Designing a nanobody against a phage pentapeptide repeat protein

A surface made largely of small and aliphatic side chains poses a chemical problem: it offers nonpolar area to bury, but few distinctive groups to recognize. The site here, near the C-terminus of a pentapeptide repeat protein from an uncultured Caudovirales phage, was such a surface, with a short strand, a helical stretch and scattered charges. All structures and binding outcomes described here were computed, and none came from an assay.

Target sequence: MIINGLEIRPRADLTGADLTGADLTGADLFGADLTGANLTRADLTGADLRGADLFGADLTRANLTRANLTRANLTRANLTGARASATTQWPTDLLAALGVVIR

Starting nanobody sequence: QVQLVESGGGLVQAGGSLTLSCVASGRTSSIDAMGWFRQAPGKEREFVAAINLSDGSTNYADSVKGRFTISRDDAKNTVYLQMNSLKPEETAVYYCAAISLLRGSSDFILSAYWGQGTQVTVSS

Co-folded model of the target and the binder:
């Protein structure tokens, strides 16, 4: 998968990448470096983001329905308005915090 | 939309206490929960504590139960973390977070906001 000349694959280096509005449906991004990436309004439906580094990434209004974010680093990521579903898998620490509002 | 500002970090000796504060501003009426996370150098970020702003219910990481207390002041849009009996391994950057949730029929809209972090250093 290639978007804006960027190869979308496991462990890809996507640091600071402009992926605004990208169709990343079902993308394999296992262990990818997405530090500071712009994923505003990206469609990540069903994407594999296990262990991805999303430190400081902008996920504003991204679609995370069915995405797997297990062990992802979402520190300082902007999740404002992100869409998710019951099947979205979160890192353990965020899941613990979400537990006070999802009981 | 929501800004979070932490304060109260610093240097403390093992066994000491600190109180962290997190002030929320902006669209604070939409916030459903606030909490604290921490990250030590070379380690993964970990959950510390959270509080539901509607009903006051709390959750704590097992490692801090009985020593840390999360509380709130709704009039000031502020959440506190009282940390007692601090251990050197609790040296970390402590981050405040806020969560809002808007439920749909089969999905929900999540917003998570983060502060810049405050350094806590526990010396032996």
């Amino acid at each position: 998968m290639i978007i804006n000349g960027l190869e979308i694959r496991p462990r890809a280096d996507l640091t600071g990448a402009d992926l605004t509005g990208a169709d990343l449906t079902g993308a394999d991004l296992f262990g990818a470096d997405l530090t500071g990436a712009n994923l505003t309004r990206a469609d990540l439906t069903g994407a594999d983001l296990r262990g991805a580094d999303l430190f400081g990434a902008d996920l504003t209004r991204a679609n995370l329905t069915r995405a797997n974010l297990t062990r992802a680093n979402l520190t300082r990521a902007n999740l404002t308005g992100a869409r998710a579903s019951a099947t979205t898998q979160w890192p353990t620490d965020l899941l613990a915090a979400l537990g006070v509002v999802i009981r | 939309q929501v800004q979070l500002v932490e304060s109260g970090g610093g240097l403390v000796q093992a066994g000491g206490s600190l109180t962290l504060s997190c002030v929320a501003s902006g669209r604070t009426s939409s916030i459903d929960a606030m909490g604290w996370f921490r990250q030590a150098p070379g380690k993964e970020r970990e959950f510390v504590a959270a509080i539901n702003l509607s009903d006051g219910s709390t959750n704590y990481a097992d490692s801090v139960k009985g020593r840390f207390t999360i509380s709130r002041d709704d009039a000031k849009n502020t959440v506190y973390l009282q940390m007692n009996s601090l251990k050197p391994e609790e040296t970390a950057v402590y981050y405040c977070a806020a969560i809002s949730l808007l439920r749909g029929s089969s999905d929900f809209i999540l917003s998570a906001y983060w502060g810049q972090g405050t350094q806590v250093t526990v010396s032996s």

Residues are numbered sequentially along each chain, without an antibody numbering scheme. Substitutions were always in the nanobody, and each design was compared with the parent sequence, the best one up to that point.

The first design changed phenylalanine 108 to methionine and serine 111 to arginine, both in CDR3. Phe108 had packed against target Ala84, Ser85 and Ile102 and shared backbone hydrogen bonding with Ala84. Ser111 had rested on target Thr80 and hydrogen-bonded to the Gly81 backbone. The pair was predicted to impair binding severely. No reliable pose emerged, and the two effects could not be separated.

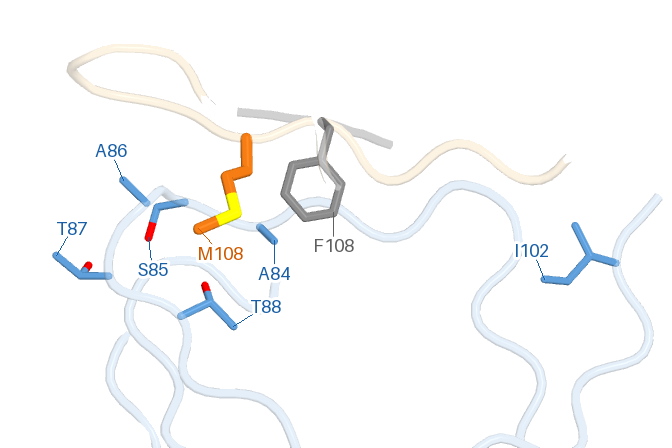
Phenylalanine 108 to methionine near target Ala84, Ser85 and Ile102, with the old side chain gray, the new one orange and target residues blue. Only one of the repeated predictions is pictured each time, with dashes for its possible hydrogen bonds; a bond that most other predictions lack is treated as absent in the text.

The next design changed only phenylalanine 108 to leucine, again replacing the ring beside target Ala84, Ser85 and Ile102. The modelled interaction became much weaker, and the nanobody could not be placed with confidence. Leucine is also hydrophobic, so the ring's size or flat shape probably mattered.

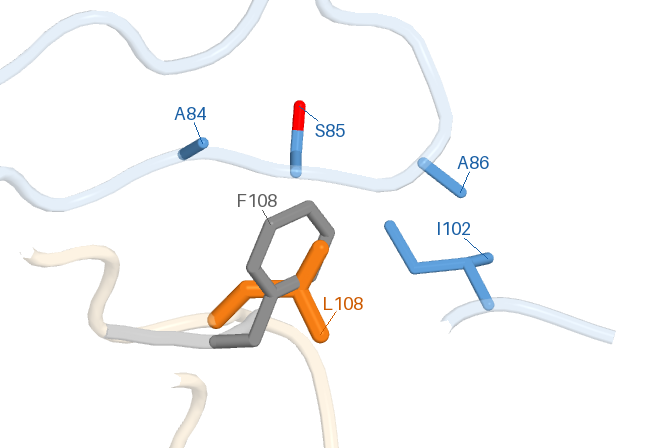
Phenylalanine 108 to leucine, with target Ala84, Ser85, Ala86 and Ile102.

Aspartate 55 to alanine in CDR2 was paired with leucine 110 to isoleucine in CDR3. Asp55 had no steady contact, whereas Leu110 lay against target Trp90 and formed backbone hydrogen bonds with Gly81 and Ala82. Predicted binding was impaired. Ala55 made no lasting contact, while Ile110 kept the old ones and added packing on target Ala82 and Leu98, so the contacts did not explain the loss.

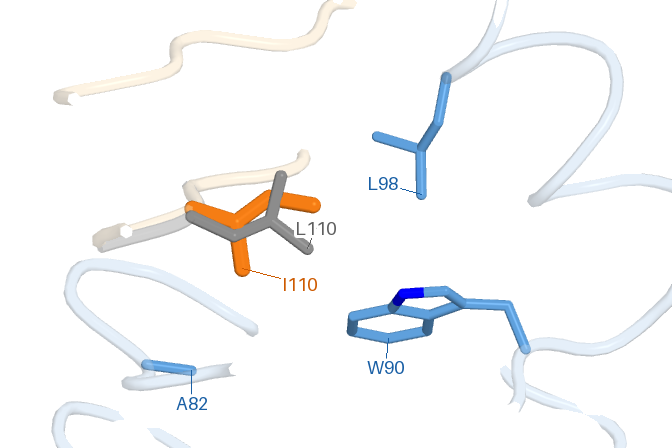
Leucine 110 to isoleucine, with target Ala82, Trp90 and Leu98.

Another design combined alanine 33 to lysine in CDR1 with asparagine 59 to isoleucine in CDR2. Ala33 had only grazed target Val100 and Val101, and Asn59 had hydrogen-bonded to the backbone of target Ala96. The modelled interaction weakened sharply, with no dependable pose. Either a charge beside the valines or the loss of the hydrogen-bonding amide could have been responsible.

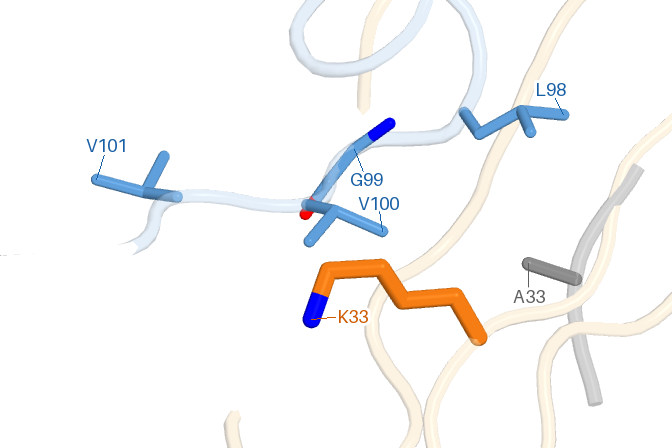
Alanine 33 to lysine, with target Leu98, Gly99, Val100 and Val101.

Aspartate 32 to asparagine in CDR1 came with alanine 112 to phenylalanine in CDR3. Asp32 had brushed target Val101, and Ala112 had packed on target Leu79. This design was predicted to improve binding and became the parent sequence. Asn32 remained marginal, but Phe112 reached target Leu79, Leu94 and Leu98, and the nanobody's framework Trp114 gained packing on Leu94. The ring plausibly filled nonpolar space among the leucines, although neither substitution was tested alone.

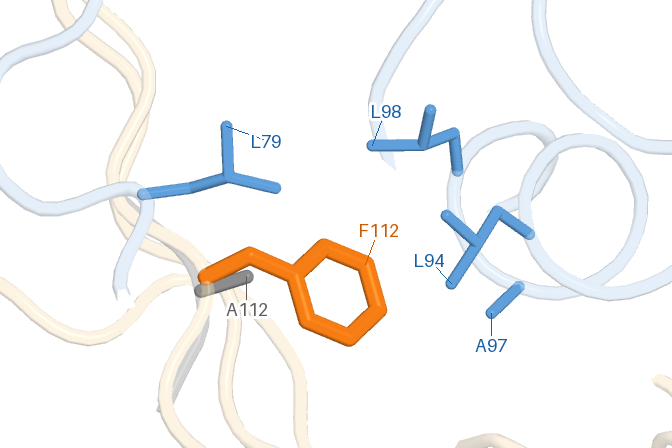
Alanine 112 to phenylalanine, with target Leu79, Leu94, Ala97 and Leu98.

Aspartate 107 to phenylalanine and phenylalanine 108 to serine then shifted the aromatic ring along CDR3. Asp107 had formed a salt bridge with target Arg83, and Phe108 had covered target Ala84, Ser85 and Ile102. The modelled interaction got weaker. Phe107 lay against Arg83 without a salt bridge, and Ser108 kept only its backbone bonding. Both losses probably counted, despite new packing of the nanobody's Asn32 on target Val101. The contacts did not show why the penalty was milder than for leucine at 108 in the earlier parent.

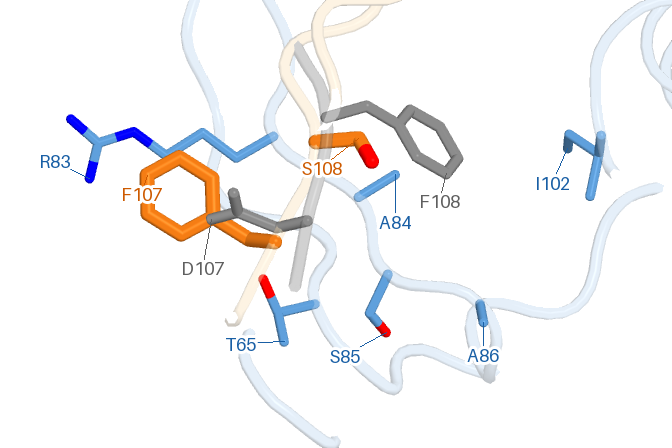
Aspartate 107 to phenylalanine and phenylalanine 108 to serine, with target Arg83, Ala84, Ser85 and Ile102.

In CDR2, asparagine 52 to aspartate replaced an amide that packed on target Val100 and hydrogen-bonded to its backbone. The modelled interaction grew stronger, and the substitution was carried forward. Asp52 kept the packing and traded the hydrogen bond for a salt bridge with target Arg103, which also gained a salt bridge from the nanobody's Asp55 and a hydrogen bond from its Ser57. This acidic, polar cluster around the arginine apparently outweighed the losses, which included a hydrogen bond from framework Arg45 to target Thr75.

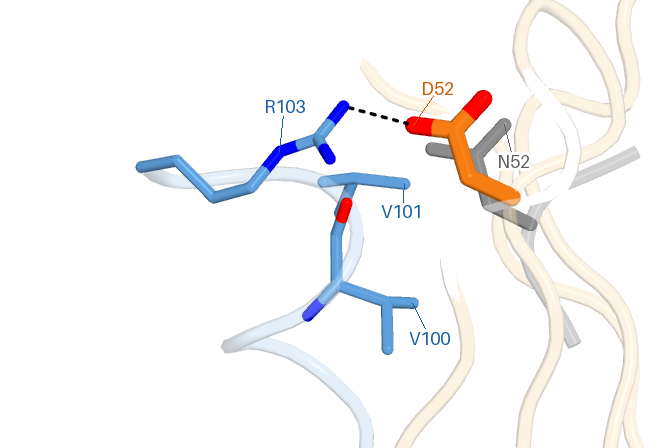
Asparagine 52 to aspartate, with target Val100, Val101 and Arg103.

Asparagine 32 to aspartate was combined with serine 111 to isoleucine. Asn32 had lightly touched target Val101, and Ser111 had engaged target Thr80 and the Gly81 backbone. Together they were predicted to impair binding greatly, and no trustworthy pose was found. Aspartate at 32 had been compatible with the starting pose, which made the loss of the serine the likelier cause.

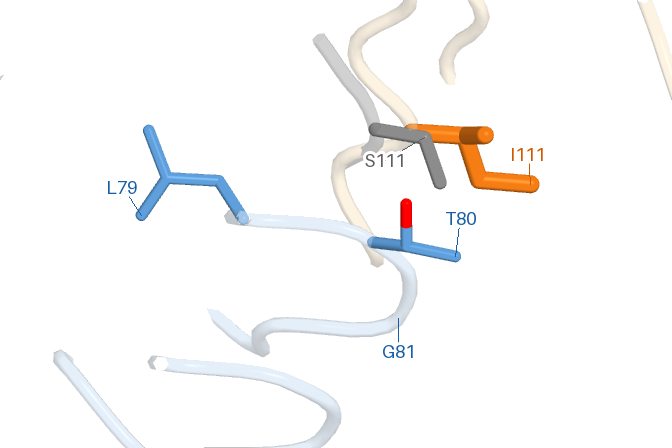
Serine 111 to isoleucine, with target Leu79, Thr80 and Gly81.

Alanine 33 to methionine lengthened a side chain that scarcely reached target Val100 and Val101. Binding was predicted to weaken. Met33 packed on both valines and on target Ala97, but in CDR3 Leu110 lost the contact with target Leu98 that it had in this parent, while Phe112 gained target Trp90. The added bulk may have nudged the nanobody out of its better fit.

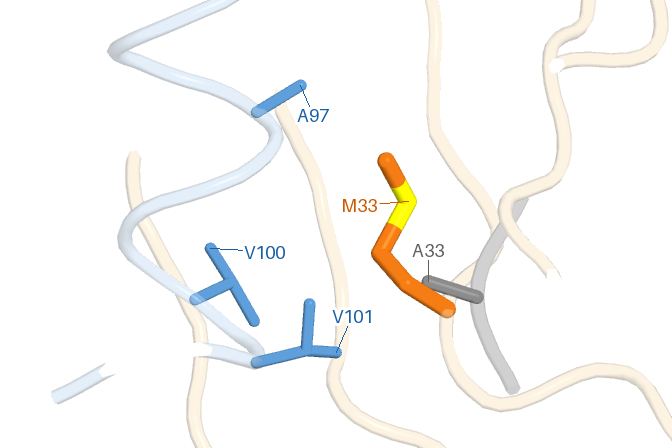
Alanine 33 to methionine, with target Ala97, Val100 and Val101.

Serine 111 to arginine was next made alone, at the contact with target Thr80 and Gly81. The modelled interaction was far weaker. Arg111 still touched Thr80 but lacked the hydrogen bond to Gly81. Its neighbors Ile109 and Leu110 lost their packing on target Arg83 and Leu98, respectively, suggesting that the small hydroxyl side chain had helped seat CDR3 along the strand.

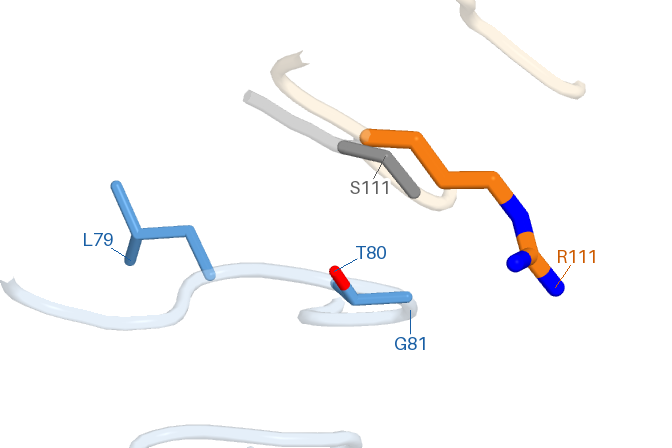
Serine 111 to arginine, with target Leu79, Thr80 and Gly81.

Leucine 110 to alanine shortened the side chain lying against target Trp90 and Leu98, at a position backbone-bonded to Gly81 and Ala82. This was predicted to impair binding heavily, and the pose became uncertain. A methyl group was probably too small to fill the hydrophobic space that leucine had occupied.

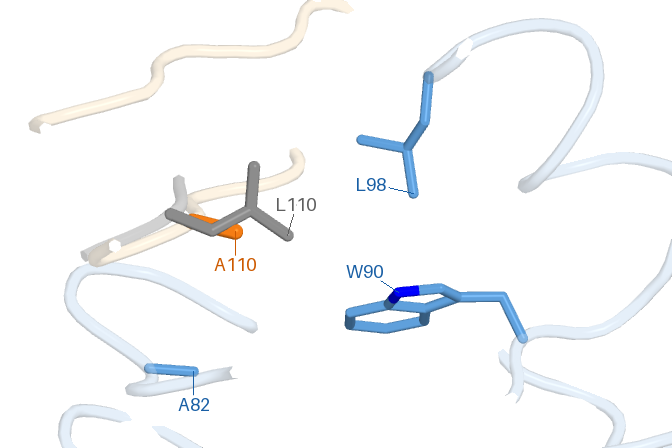
Leucine 110 to alanine, with target Ala82, Trp90 and Leu98.

A further design joined aspartate 55 to glutamate with serine 111 to phenylalanine. Asp55 had paired with target Arg103, and Ser111 with target Thr80 and Gly81. The modelled interaction got much weaker. Glu55 kept its salt bridge, but the nanobody's Asp52 and Ser57 lost their bonds to Arg103. Phe111 packed on Thr80 and Gly81 without the hydrogen bond, and framework Phe37 lost target Leu94. Both regions were disturbed, so either substitution may have contributed.

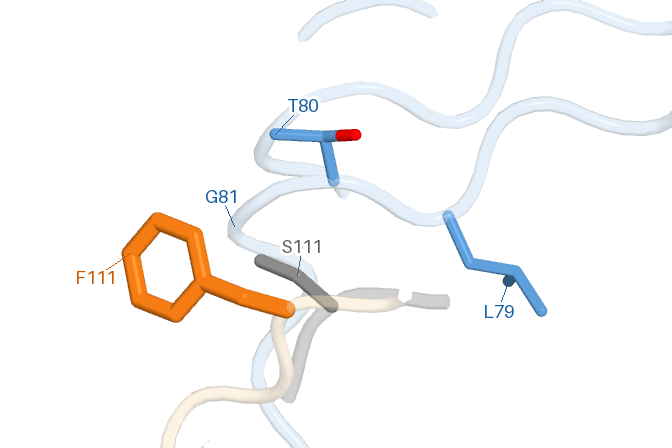
Serine 111 to phenylalanine, with target Leu79, Thr80 and Gly81.

Asparagine 32 to tyrosine accompanied aspartate 107 to glycine. Asn32 had sat at the edge of target Val101, and Asp107 had packed and paired with target Arg83. Predicted binding fell steeply, leaving no credible pose. Added bulk in CDR1, the missing carboxylate and a more flexible CDR3 were all possible causes.

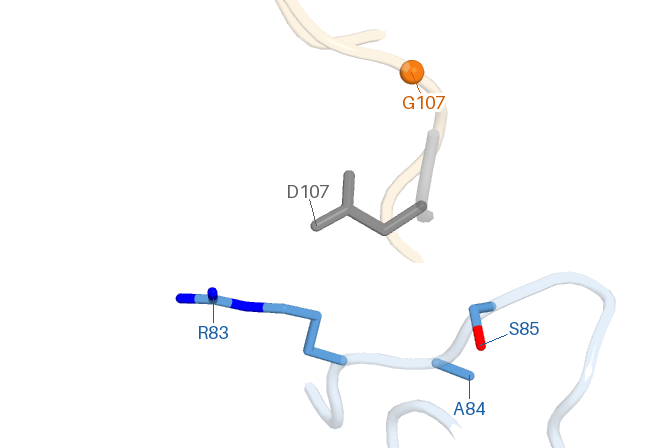
Aspartate 107 to glycine, with the variant laid onto the earlier design's pose near target Arg83, Ala84 and Ser85.

Serine 111 to isoleucine was then tried alone, removing the hydroxyl beside target Thr80 and Gly81. The modelled interaction weakened drastically and the nanobody found no settled position. This substitution was thus enough to account for its earlier paired result. Like arginine and phenylalanine, isoleucine presumably could not replace serine's compact hydrogen bond.

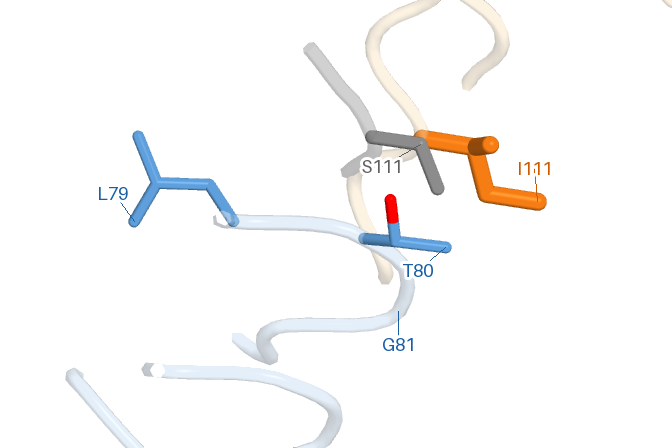
Serine 111 to isoleucine as a single substitution, with target Leu79, Thr80 and Gly81.

Serine 29 to phenylalanine in CDR1 was made with leucine 101 to valine in CDR3. Ser29 had no persistent contact, and Leu101 packed on target Ile102 in this parent. The pair was predicted to improve binding and gave a new parent sequence. Phe29 had no steady contact either, while the nanobody's Val101 now packed on the target's Val101. The shorter side chain may have fitted better, but an indirect effect of Phe29 could not be excluded.

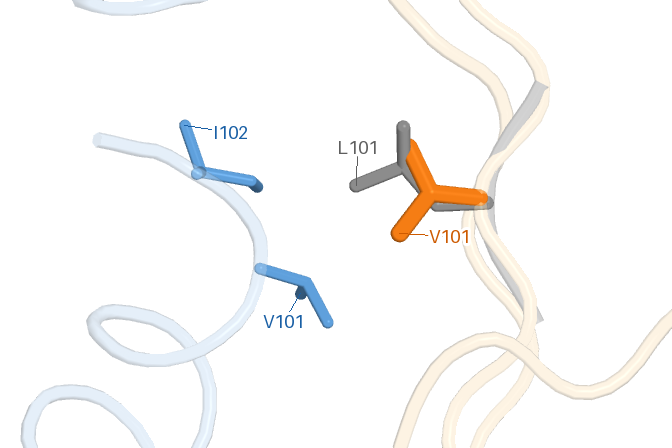
Leucine 101 to valine in the nanobody, with target Val101 and Ile102.

Asparagine 32 to tyrosine was tested alone in this parent, where Asn32 packed on target Val101. It was predicted to impair binding severely, and no convincing pose remained. The ring was probably too large for a position that had accommodated aspartate and asparagine.

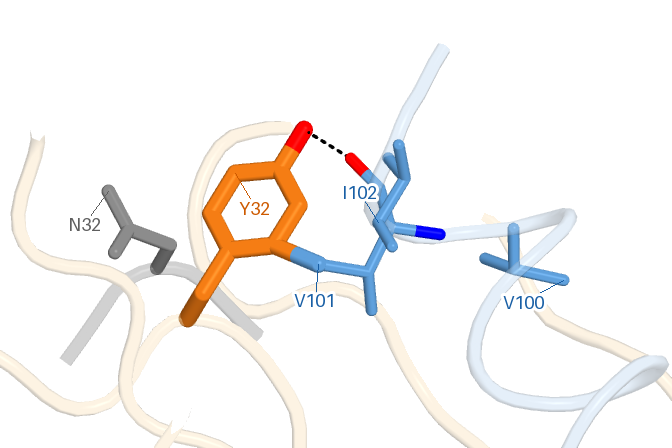
Asparagine 32 to tyrosine, with target Val100, Val101 and Ile102.

Leucine 110 to methionine altered the side chain resting on target Trp90 and Leu98. The modelled interaction became far weaker. Met110 retained that packing and the backbone bonds to target Gly81 and Ala82, and also packed on Ala82, so the contacts gave no explanation. Taken with the isoleucine and alanine designs, this suggested a preference for leucine's particular shape.

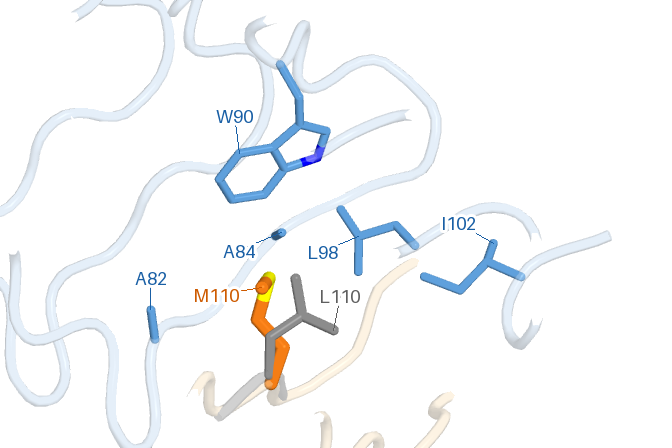
Leucine 110 to methionine, with target Ala82, Trp90 and Leu98.

Isoleucine 99 to tyrosine changed a CDR3 residue that packed on Ala97 and Leu98 of the target helix. The predicted result was a large impairment of binding. Tyr99 kept those contacts, reached target Val100 and hydrogen-bonded to the Ala97 backbone. Framework Glu44 and Arg45 gained contacts with target Arg71 and Thr75, respectively, but the nanobody's Leu110 lost target Leu98. The ring may have tilted the nanobody at the expense of its CDR3 packing.

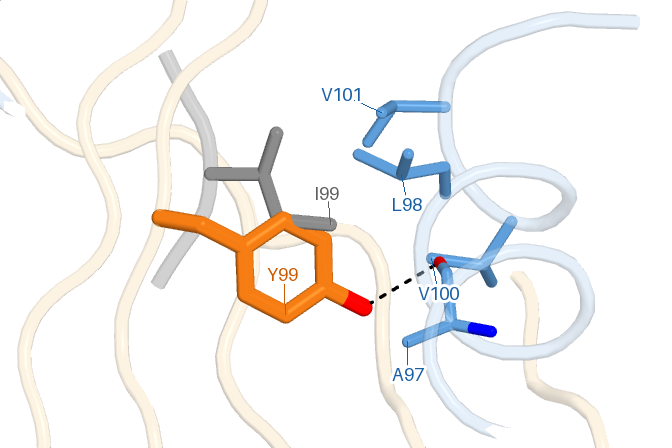
Isoleucine 99 to tyrosine, with target Ala97, Leu98, Val100 and Val101.

The best design overall carried serine 29 to phenylalanine, aspartate 32 to asparagine, asparagine 52 to aspartate, leucine 101 to valine and alanine 112 to phenylalanine. Its interface was modelled with confidence, and it was predicted to bind far better than the start.

Final nanobody sequence: QVQLVESGGGLVQAGGSLTLSCVASGRTFSINAMGWFRQAPGKEREFVAAIDLSDGSTNYADSVKGRFTISRDDAKNTVYLQMNSLKPEETAVYYCAAISVLRGSSDFILSFYWGQGTQVTVSS

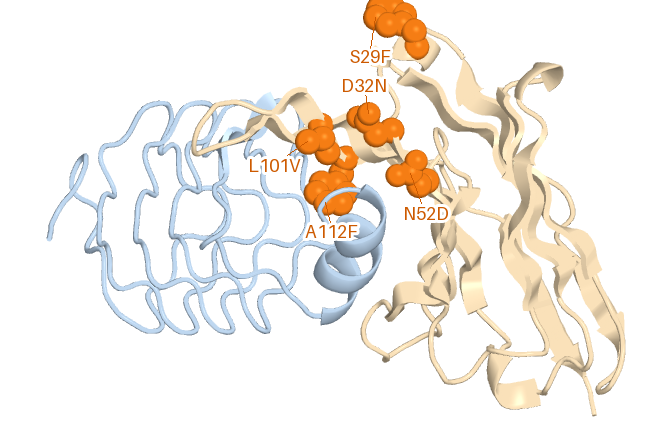
The whole final complex, with the target pale blue, the nanobody pale orange and side chains that differ from the start as orange spheres.

The predictions favored a CDR3 paired backbone to backbone with the target strand from Gly81 to Ala84. Along it they favored Asp107 opposite target Arg83, the Phe108 ring against target Ile102, Leu110 against target Trp90 and Leu98, and a small Ser111 hydrogen-bonded to target Gly81. The best design also placed Phe112 among target Leu79, Leu94 and Leu98, covered the helical stretch with its own Phe37, Phe47, Ile99 and Val101, and met target Arg103 with Asp52, Asp55 and Ser57.

The predictions disfavored bulkier side chains at nanobody positions 32, 33, 99 and 111, and every replacement tried for Phe108 or Leu110. Extra contacts often accompanied weaker modelled binding, so added bulk appeared useful only where it left the fit of CDR3 intact.